# Mutations in an antibody Fv modelled against BluR

The target was the HTH-type transcriptional repressor BluR: MSGGERPRKSEQAFRTIGEVAEELGVAPHVLRFWETRFPQLRPLKRSGGRRYYRPEDVQLLREIRTLLYEEGFTIEGAKKHLKERRALARTEAAPAPDAASPHRQALLEEARRLRGLAAELRALLAAH

The starting Fv, with heavy chain (HC) and light chain (LC) each numbered sequentially, was: VH: EVTLKESGPALVKPTQTLTLTCTFSGFPFNTEFVNIGWIRQPPGKALEWLANIFSNDRKRYNPSLKNRLTISKDTSKNQVVLTMTNMDPVDTATYYCARWEPIFFGVWGQGTMVTVSS VL: DIQMTQSPSSLSASVGDRVTITCLASEDIDGVLAWYQQKPGKAPKLLIYAADNLQSGVPSRFSGSGSGTDYTLTISSLQPEDFATYYCQQDYSDSITFGGGTKVEIK

The two are predicted to dock like this:
């Protein structure tokens, strides 16, 4: 006797493929396809073969949806974008046990600048 | 159940601009995800992709035809419009609209035949 | 642009035959390939997506395989309703491109 209302789950709860499909407005078979193309997605499979997504997978699925449905990326383009973002995140997260290094600081600043330029270029190309 | 229907002129003269409208309904998840493409097929020849429009109004065009094509949408009317300038007899084809579900066209309209002749 | 080369361009076969159609991409497309069936006077119909996934409602005699640049559509036992033209299509990078088509005729 559930009349179509469900309690809201916390952002930290694992989600089924059906719950993610409803949230993202994307059919379940599309989510299964994305799993085969984006190796960063690591769904949990339980007995009966049911899929559960971790909170970080749900966030990645939201980003993939935005890239493919809203920003018009191809699969290759979306893969490159996610790879570049991870590379930049590792550069920015690099420890600085001796933060006095001017070379290291210059590299980090240049990485941030290049990321900003890439975002601007993509916006200009999409707006044409 | 998603449905798509093309409308526009059956006959266009060379140099004129073609305007085609795709009317759609029944998107099962979120009507904000109006992802529609246009594909044409000359009689007896292969399919050729023309353009896609995405939910944030981003657009992709066939690069060989980019300077002749404009795609736009009006979700309040459930319509996507394709405009192709400077029509030529070689542009005679059946024109389809189809729902793009990244990486494939899952639902197609029935197509509309456009003849370009004097 | 990624070019898609289909072979053969046409073939004749009898009901019950096994039919194989190939599609070669000019570069690696990572399985981002679809197959369509088109009957005369009709719109294309999706058969297979992501190289080897059968679309809902498509008979199980249809199958897809391949990876990298080489892809195959197989009809295990040809039926009268399968006489049509078949197209492959990719959307891995650049622009969406279709193969030239393979017409399957009754012998």
């Amino acid at each position: 006797m559930s009349g179509g209302e469900r309690p809201r789950k916390s952002e930290q709860a694992f989600r089924t493929i059906g719950e993610v499909a409803e949230e993202l407005g994307v059919a379940p078979h599309v989510l299964r396809f994305w799993e085969t193309r984006f190796p960063q997605l690591r769904p949990l499979k339980r007995s009966g073969g049911r899929r559960y997504y971790r909170p970080e997978d749900v966030q990645l699925l939201r980003e993939i949806r935005t890239l493919l449905y809203e920003e018009g990326f191809t699969i290759e383009g979306a893969k490159k974008h996610l790879k570049e973002r991870r590379a930049l995140a590792r550069t920015e997260a690099a420890p600085a046990p001796d933060a006095a290094s001017p070379h290291r600081q210059a590299l980090l600043e240049e990485a941030r600048r290049l990321r900003g330029l890439a975002a601007e270029l993509r916006a200009l190309l999409a707006a044409h | 159940e998603v449905t798509l229907k093309e409308s526009g002129p059956a006959l266009v003269k060379p140099t004129q601009t073609l305007t085609l409208t795709c009317t759609f309904s029944g998107f099962p998840f979120n009507t904000e995800f109006v992802n529609i493409g246009w594909i044409r097929q000359p009689p007896g020849k292969a399919l050729e992709w023309l353009a896609n429009i995405f939910s944030n109004d981003r657009k992709r065009y066939n690069p060989s035809l980019k300077n002749r094509l404009t795609i736009s949408k009006d979700t309040s009317k459930n319509q996507v419009v394709l405009t192709m300038t400077n029509m030529d007899p070689v542009d005679t084809a059946t024109y389809y609209c189809a729902r793009w579900e990244p990486i494939f066209f899952g639902v197609w309209g029935q197509g509309t035949m456009v003849t370009v002749s004097s | 642009d990624i070019q898609m080369t289909q072979s053969p361009s046409s073939l004749s076969a009898s009901v019950g035959d096994r039919v194989t159609i190939t599609c070669l991409a000019s570069e690696d497309i990572d399985g981002v390939l679809a197959w369509y069936q088109q009957k005369p006077g009709k719109a294309p119909k999706l058969l297979i997506y992501a190289a080897d996934n059968l679309q809902s409602g498509v008979p199980s005699r249809f199958s897809g395989s391949g990876s990298g640049t080489d892809y195959t559509l197989t009809i295990s036992s040809l039926q009268p309703e399968d006489f049509a033209t078949y197209y492959c299509q990719q959307d891995y990078s650049d622009s969406i491109t279709f193969g030239g088509g393979t017409k399957v005729e009754i012998k």

All structures and binding outcomes described here were computed rather than measured.

Mutant 1. The starting design received HC Asn35Ser/Arg58Val. Asn35, in CDR-H1, had grazed BluR Tyr69, while Arg58, in CDR-H2, had rested against BluR Glu71. Predicted affinity decreased sharply, and no reliable complex emerged. Shortening Asn35 may have removed support near Tyr69, although the two mutations were not tested separately.

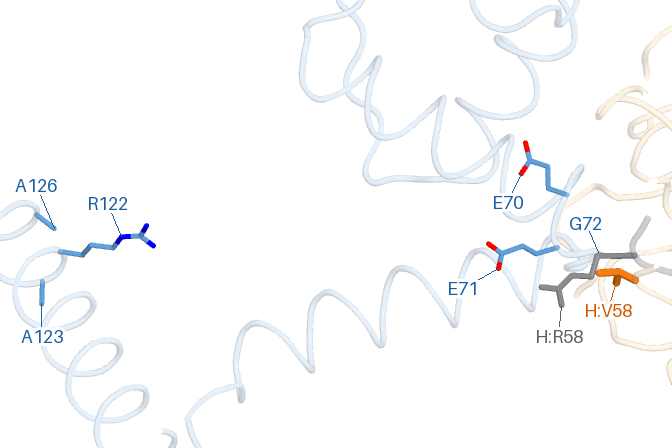
HC Arg58Val, with the old side chain gray, the new one orange and BluR residues, including Glu70, Glu71 and Gly72, blue. Here and below, any dashes link polar atoms that lie close in one sampled model; the description keeps to bonds found in a majority of the models.

Mutant 2. HC Phe54Leu/Ile103Val trimmed two hydrophobic residues. Phe54, in CDR-H2, had covered BluR Tyr69, Glu70 and Gly72, and Ile103, in CDR-H3, had met BluR Phe33 and Ile75. The pair was predicted to be strongly deleterious. The model could not place the Fv with confidence, perhaps because the smaller side chains left one or both patches poorly filled.

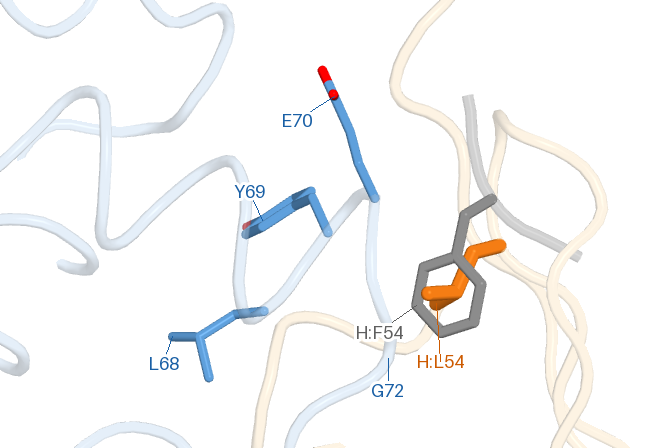
HC Phe54Leu beside BluR Leu68, Tyr69, Glu70 and Gly72.

Mutant 3. HC Phe54Trp/LC Tyr92Val enlarged the ring over BluR Tyr69, Glu70 and Gly72 and removed one from CDR-L3. Tyr92 had lain against BluR Ile75 and Glu76, its backbone hydrogen-bonded to Thr74 and Glu76. Computed binding went far down, leaving no dependable pose. Tryptophan may have been too bulky, or the β-branched valine may have sacrificed packing and disturbed those bonds.

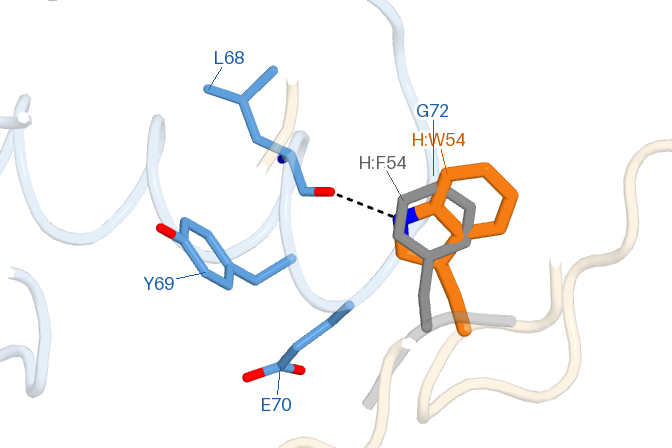
HC Phe54Trp beside BluR Leu68, Tyr69, Glu70 and Gly72.

Mutant 4. HC Asn56His/Arg58Ile altered CDR-H2, where Asn56 had touched BluR Glu70 and bonded to its backbone, and Arg58 had contacted Glu71. The change was predicted to be neutral and was not kept. His56 hydrogen-bonded to Glu70 and Ile58 still met Glu71, suggesting that position 58 did not need a positive charge. HC Asn35 gained a bond to the BluR Tyr69 backbone as HC Ser55 lost one, and HC Phe33 left BluR Arg65.

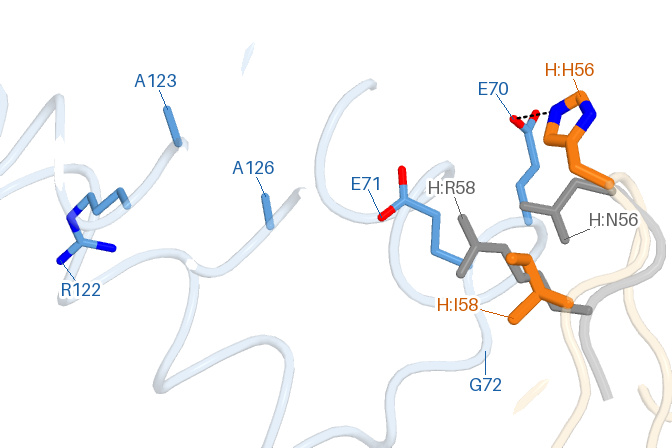
HC Asn56His/Arg58Ile near BluR Glu70, Glu71 and Gly72.

Mutant 5. HC Phe29Met/Asn35Ser replaced two CDR-H1 residues, the first lying on BluR Gly25 and the second just reaching Tyr69. By the model, this mutant was much less likely to bind than the starting design. Its contacts could not be assigned, but a second large loss involving Ser35 cast suspicion on that mutation.

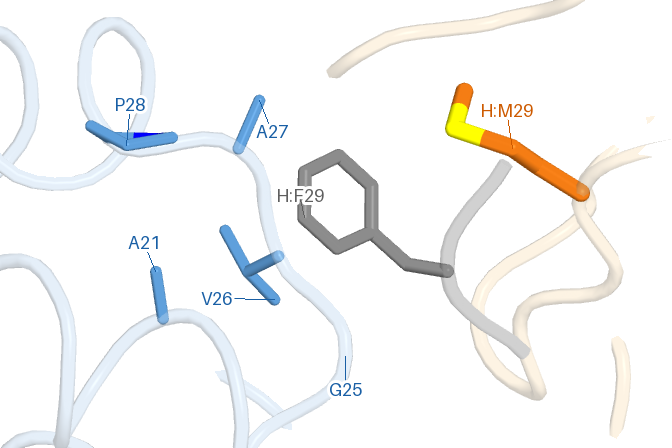
HC Phe29Met, laid onto the earlier pose, near BluR Gly25, Val26 and Ala27.

Mutant 6. HC Phe29Met/Phe33Pro removed the CDR-H1 rings that had contacted BluR at Gly25 and at Arg65 and Tyr69, respectively. Predicted affinity decreased, and the binding geometry was uncertain. Lost aromatic packing or proline's restriction of the loop backbone could have been responsible.

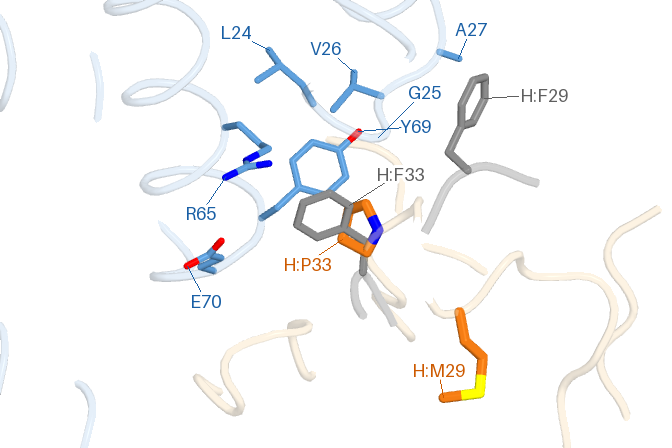
HC Phe29Met/Phe33Pro, laid onto the earlier pose, with BluR Gly25, Arg65 and Tyr69.

Mutant 7. HC Phe29Met/Asn35Gly again changed the residues facing BluR Gly25 and Tyr69. It was predicted to be highly deleterious, and no trustworthy pose was found. Glycine, like serine, may have offered too little support at position 35, though Met29 had also appeared only in unfavorable mutants.

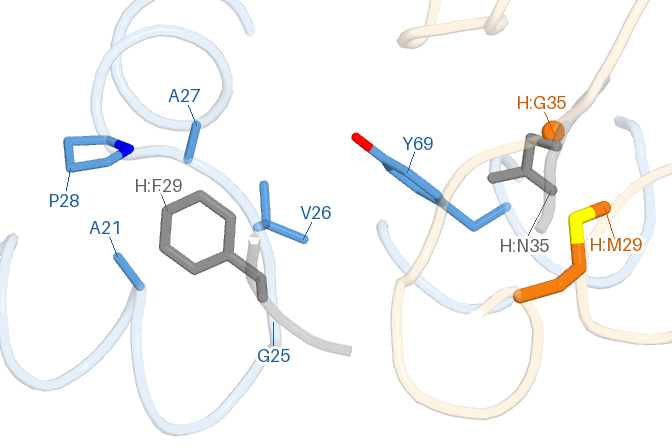
HC Phe29Met/Asn35Gly, laid onto the earlier pose, with BluR Gly25, Val26 and Tyr69.

Mutant 8. HC Phe33Tyr/Arg58Gly added a hydroxyl to the ring against BluR Arg65 and Tyr69 and removed the side chain against Glu71. Computed binding went down, so the starting design remained the running best. No convincing complex was available to explain this. Glycine may have loosened CDR-H2, or the hydroxyl may have fitted poorly.

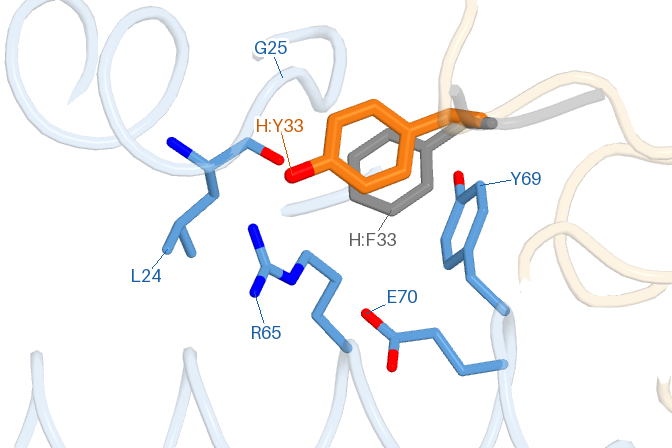
HC Phe33Tyr, laid onto the earlier pose, near BluR Arg65, Tyr69 and Glu70.

Mutant 9. HC Arg58Val/LC Asn53His changed the neighbor of BluR Glu71 and a CDR-L2 residue that had made no consistent contact. Predicted affinity increased, and this mutant became the running best. Val58 kept the Glu71 contact, His53 had no stable partner, and HC Asn35 gained a hydrogen bond to the BluR Tyr69 backbone. A compact aliphatic group apparently sufficed at position 58, which made Ser35 the likelier liability in mutant 1.

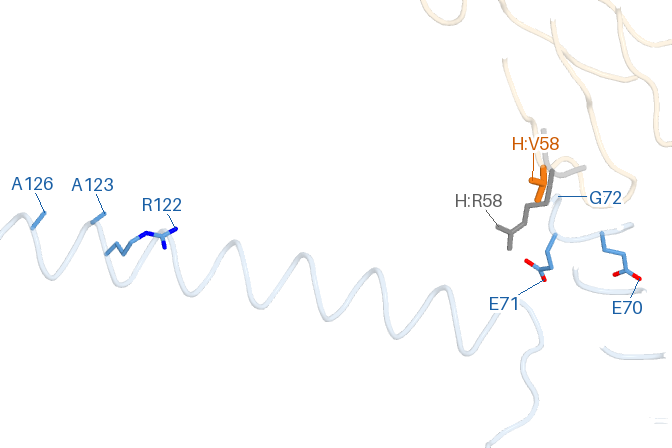
HC Arg58Val near BluR Glu70, Glu71 and Gly72.

Mutant 10. In HC Asn30Ser/LC Val32Asn, the old asparagine had lacked a lasting contact, whereas the CDR-L1 valine had leaned on BluR Ile75. The pair was predicted to be deleterious. Asn32 only brushed BluR Arg37, Ile75 and Glu76. The Fv shifted, gaining some HC contacts but losing the packing of LC Asp30 on BluR Arg37 and of LC Tyr49 on BluR His29. A polar amide was probably a poor partner for the nonpolar Ile75.

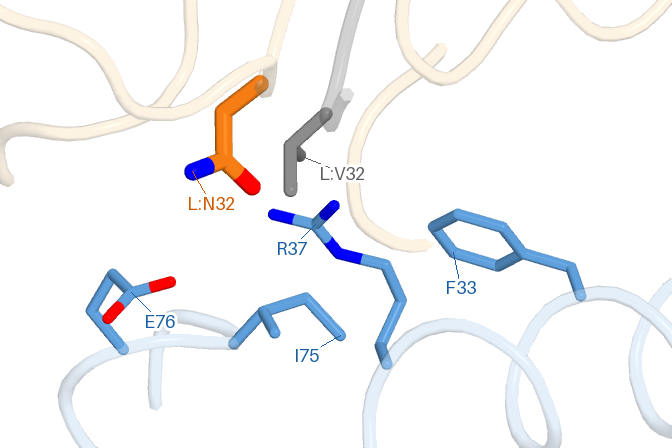
LC Val32Asn among BluR Phe33, Arg37, Ile75 and Glu76.

Mutant 11. HC Phe33Arg/Ile103Leu replaced the ring against BluR Arg65 and Tyr69 and reshaped the side chain against BluR Phe33 and Ile75. Computed binding went up, and both mutations were carried forward. Leu103 retained both partners, LC Val32 now reached BluR Phe33, and LC His53 touched and hydrogen-bonded to BluR His29. Arg33 sat near the like-charged Arg65, a contact that did not explain the gain. Leucine's different branching may have let the LC settle closer, but neither mutation was tested alone.

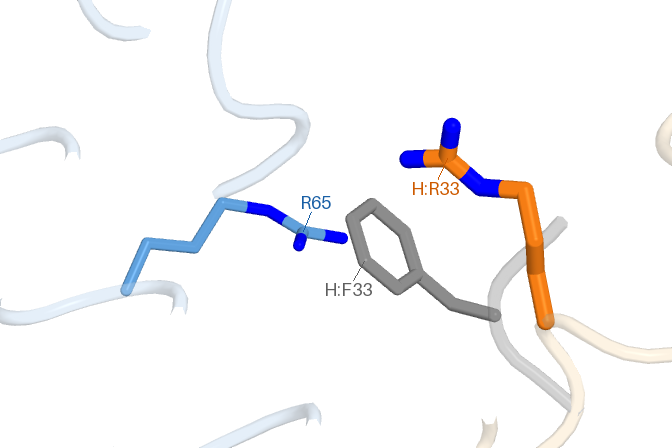
HC Phe33Arg near BluR Arg65, with the old binder laid onto the new pose.

Mutant 12. LC Gln55Glu/Asp94Tyr changed a CDR-L2 residue without a regular partner and a CDR-L3 residue that had skimmed BluR Thr74. Predicted affinity decreased greatly. Glu55 still made no persistent contact and Tyr94 scarcely reached Thr74, so the contacts left the loss unexplained.

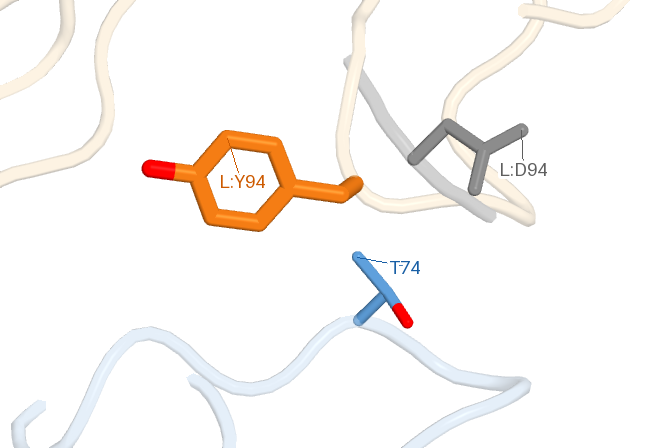
LC Asp94Tyr beside BluR Thr74.

Mutant 13. LC Gly31Lys/Val32Ile enlarged two CDR-L1 residues. Gly31 had lightly touched BluR Phe33 and Arg37, and Val32 had nestled against Phe33 and Ile75. The model rated this mutant far less likely to bind than the running best. The pose moved, with Ile32 keeping only Ile75 and Lys31 making only marginal contact. Added bulk, or a positive charge near Arg37, may have displaced the loop.

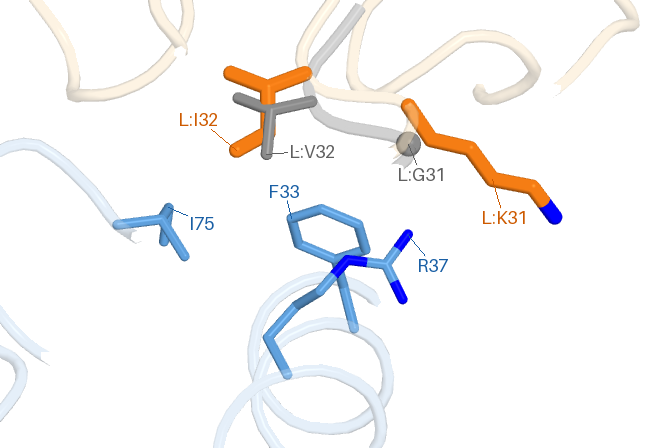
LC Gly31Lys/Val32Ile with BluR Phe33, Arg37 and Ile75.

Mutant 14. LC Asp94Ser/Ser95Pro altered CDR-L3, where Asp94 had grazed BluR Thr74 and Ser95 had held no steady contact. The pair was predicted to be beneficial and joined the running best. The contacts were essentially unchanged and offered no explanation. Proline might have stiffened the loop that presented LC Tyr92 and Ser93 to BluR, although removing the aspartate could also have mattered.

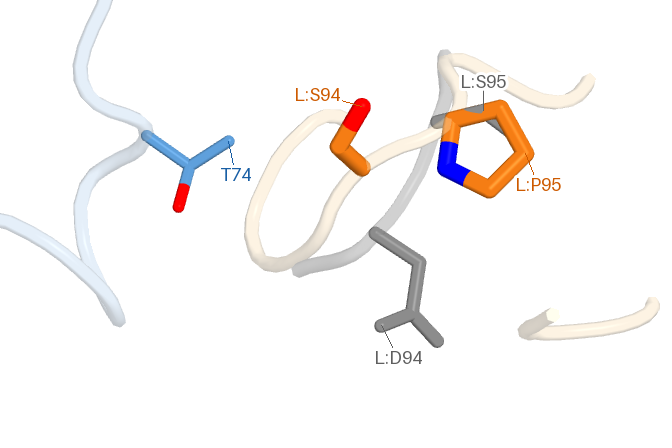
LC Asp94Ser/Ser95Pro near BluR Thr74, with the old binder laid onto the new pose.

Mutant 15. HC Glu101Asp/Phe104Gly shortened two CDR-H3 residues that had not consistently engaged BluR. Computed binding stayed about level, and the mutations were not retained. Asp101 contacted and hydrogen-bonded to BluR Tyr69, while HC Leu103 exchanged BluR Ile75 for Val30. The new bond may have been offset by altered packing or a more flexible loop.

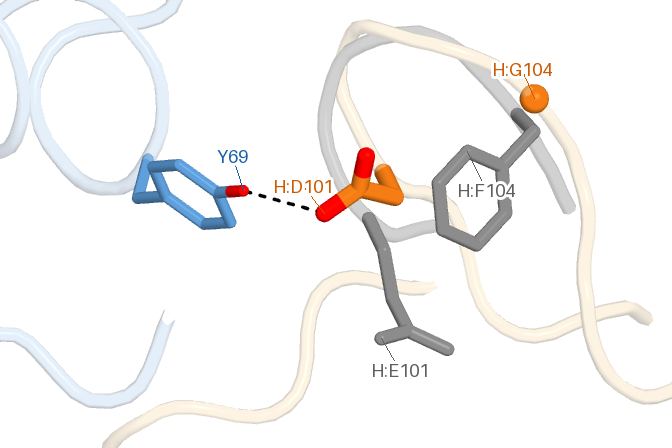
HC Glu101Asp/Phe104Gly near BluR Tyr69.

Mutant 16. LC Tyr49Thr/His53Thr replaced a framework tyrosine that had covered BluR His29 and Val30, along with the histidine bonded to His29. Predicted affinity decreased. Thr49 hardly reached His29, and Thr53 touched it without a hydrogen bond. The threonines were probably too short to replace the two rings along this helix.

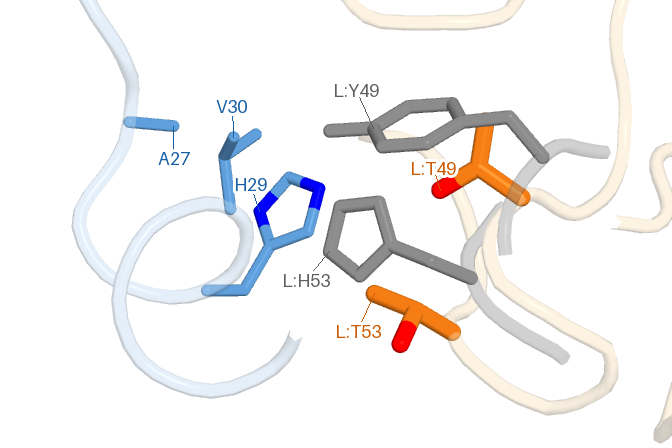
LC Tyr49Thr/His53Thr with BluR Ala27, His29 and Val30.

Mutant 17. HC Asn35Trp/LC Ser93Arg enlarged residues that had hydrogen-bonded to the BluR Tyr69 backbone and to Glu76, respectively. By the model, the mutant was less likely to bind. Trp35 nevertheless kept the backbone bond and added packing on Tyr69, and Arg93 formed a salt bridge with Glu76, while HC Asn56 lost its packing on BluR Glu70. Accommodating the larger side chains may have cost more than their contacts returned.

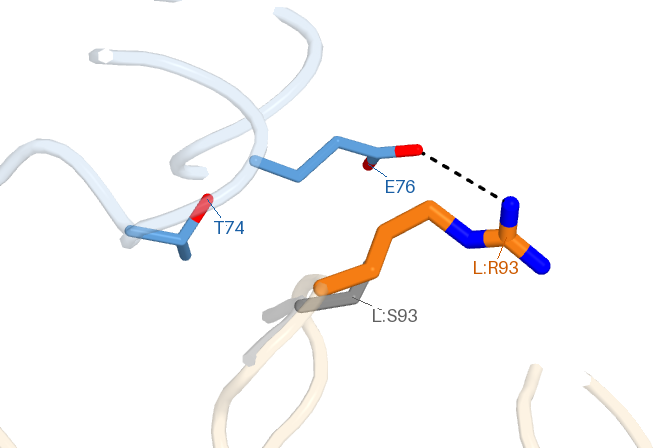
LC Ser93Arg near BluR Thr74 and Glu76.

The overall best was mutant 14, which carried HC Phe33Arg/Arg58Val/Ile103Leu and LC Asn53His/Asp94Ser/Ser95Pro. Its interface was modelled with confidence, and it was predicted to be far more likely to bind than the starting design.

Its sequence was: VH: EVTLKESGPALVKPTQTLTLTCTFSGFPFNTERVNIGWIRQPPGKALEWLANIFSNDVKRYNPSLKNRLTISKDTSKNQVVLTMTNMDPVDTATYYCARWEPLFFGVWGQGTMVTVSS VL: DIQMTQSPSSLSASVGDRVTITCLASEDIDGVLAWYQQKPGKAPKLLIYAADHLQSGVPSRFSGSGSGTDYTLTISSLQPEDFATYYCQQDYSSPITFGGGTKVEIK

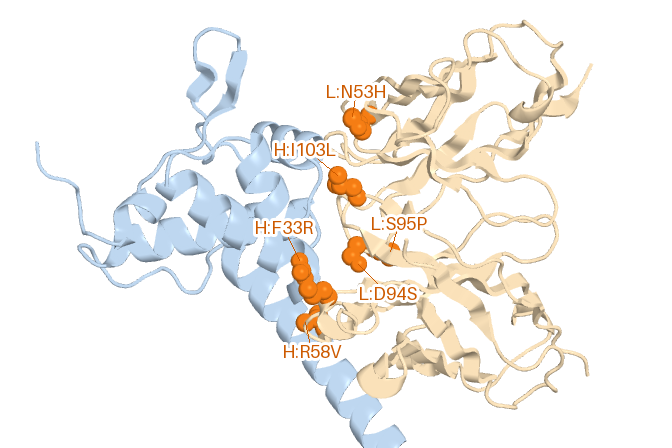
The final complex, with BluR pale blue, the Fv pale orange and side chains that differ from the start as orange spheres.

The predictions favored a binder that met BluR Phe33 and Ile75 with closely fitted nonpolar groups: HC Leu103 and LC Val32, flanked by LC Ala50 and Tyr92. Polar contacts bordered this patch. Acidic LC Asp30 paired with BluR Arg37 and Lys79, the LC Tyr92 backbone bonded to BluR Thr74 and Glu76, and the small LC Ser93 also bonded to Glu76, in a loop favored with Ser94 and Pro95 together. BluR His29 was best served by rings, LC Tyr49 for packing and LC His53 for a hydrogen bond.

Along BluR Leu68 to Gly72, the model favored packing by HC Pro102, Phe54 and Asn56, a branched aliphatic residue at HC 58, and hydrogen bonds from HC Asn35 and Arg60 to the target backbone. HC 33 did not need to be aromatic.

The changes to avoid, each inferred from paired mutations, were shrinking HC Asn35, resizing HC Phe54, removing the ring at HC 29, LC 49 or LC 92, and adding polarity or bulk at LC 31 and 32. Overall, the predictions favored preserving the fit of both chains over adding contacts with larger side chains.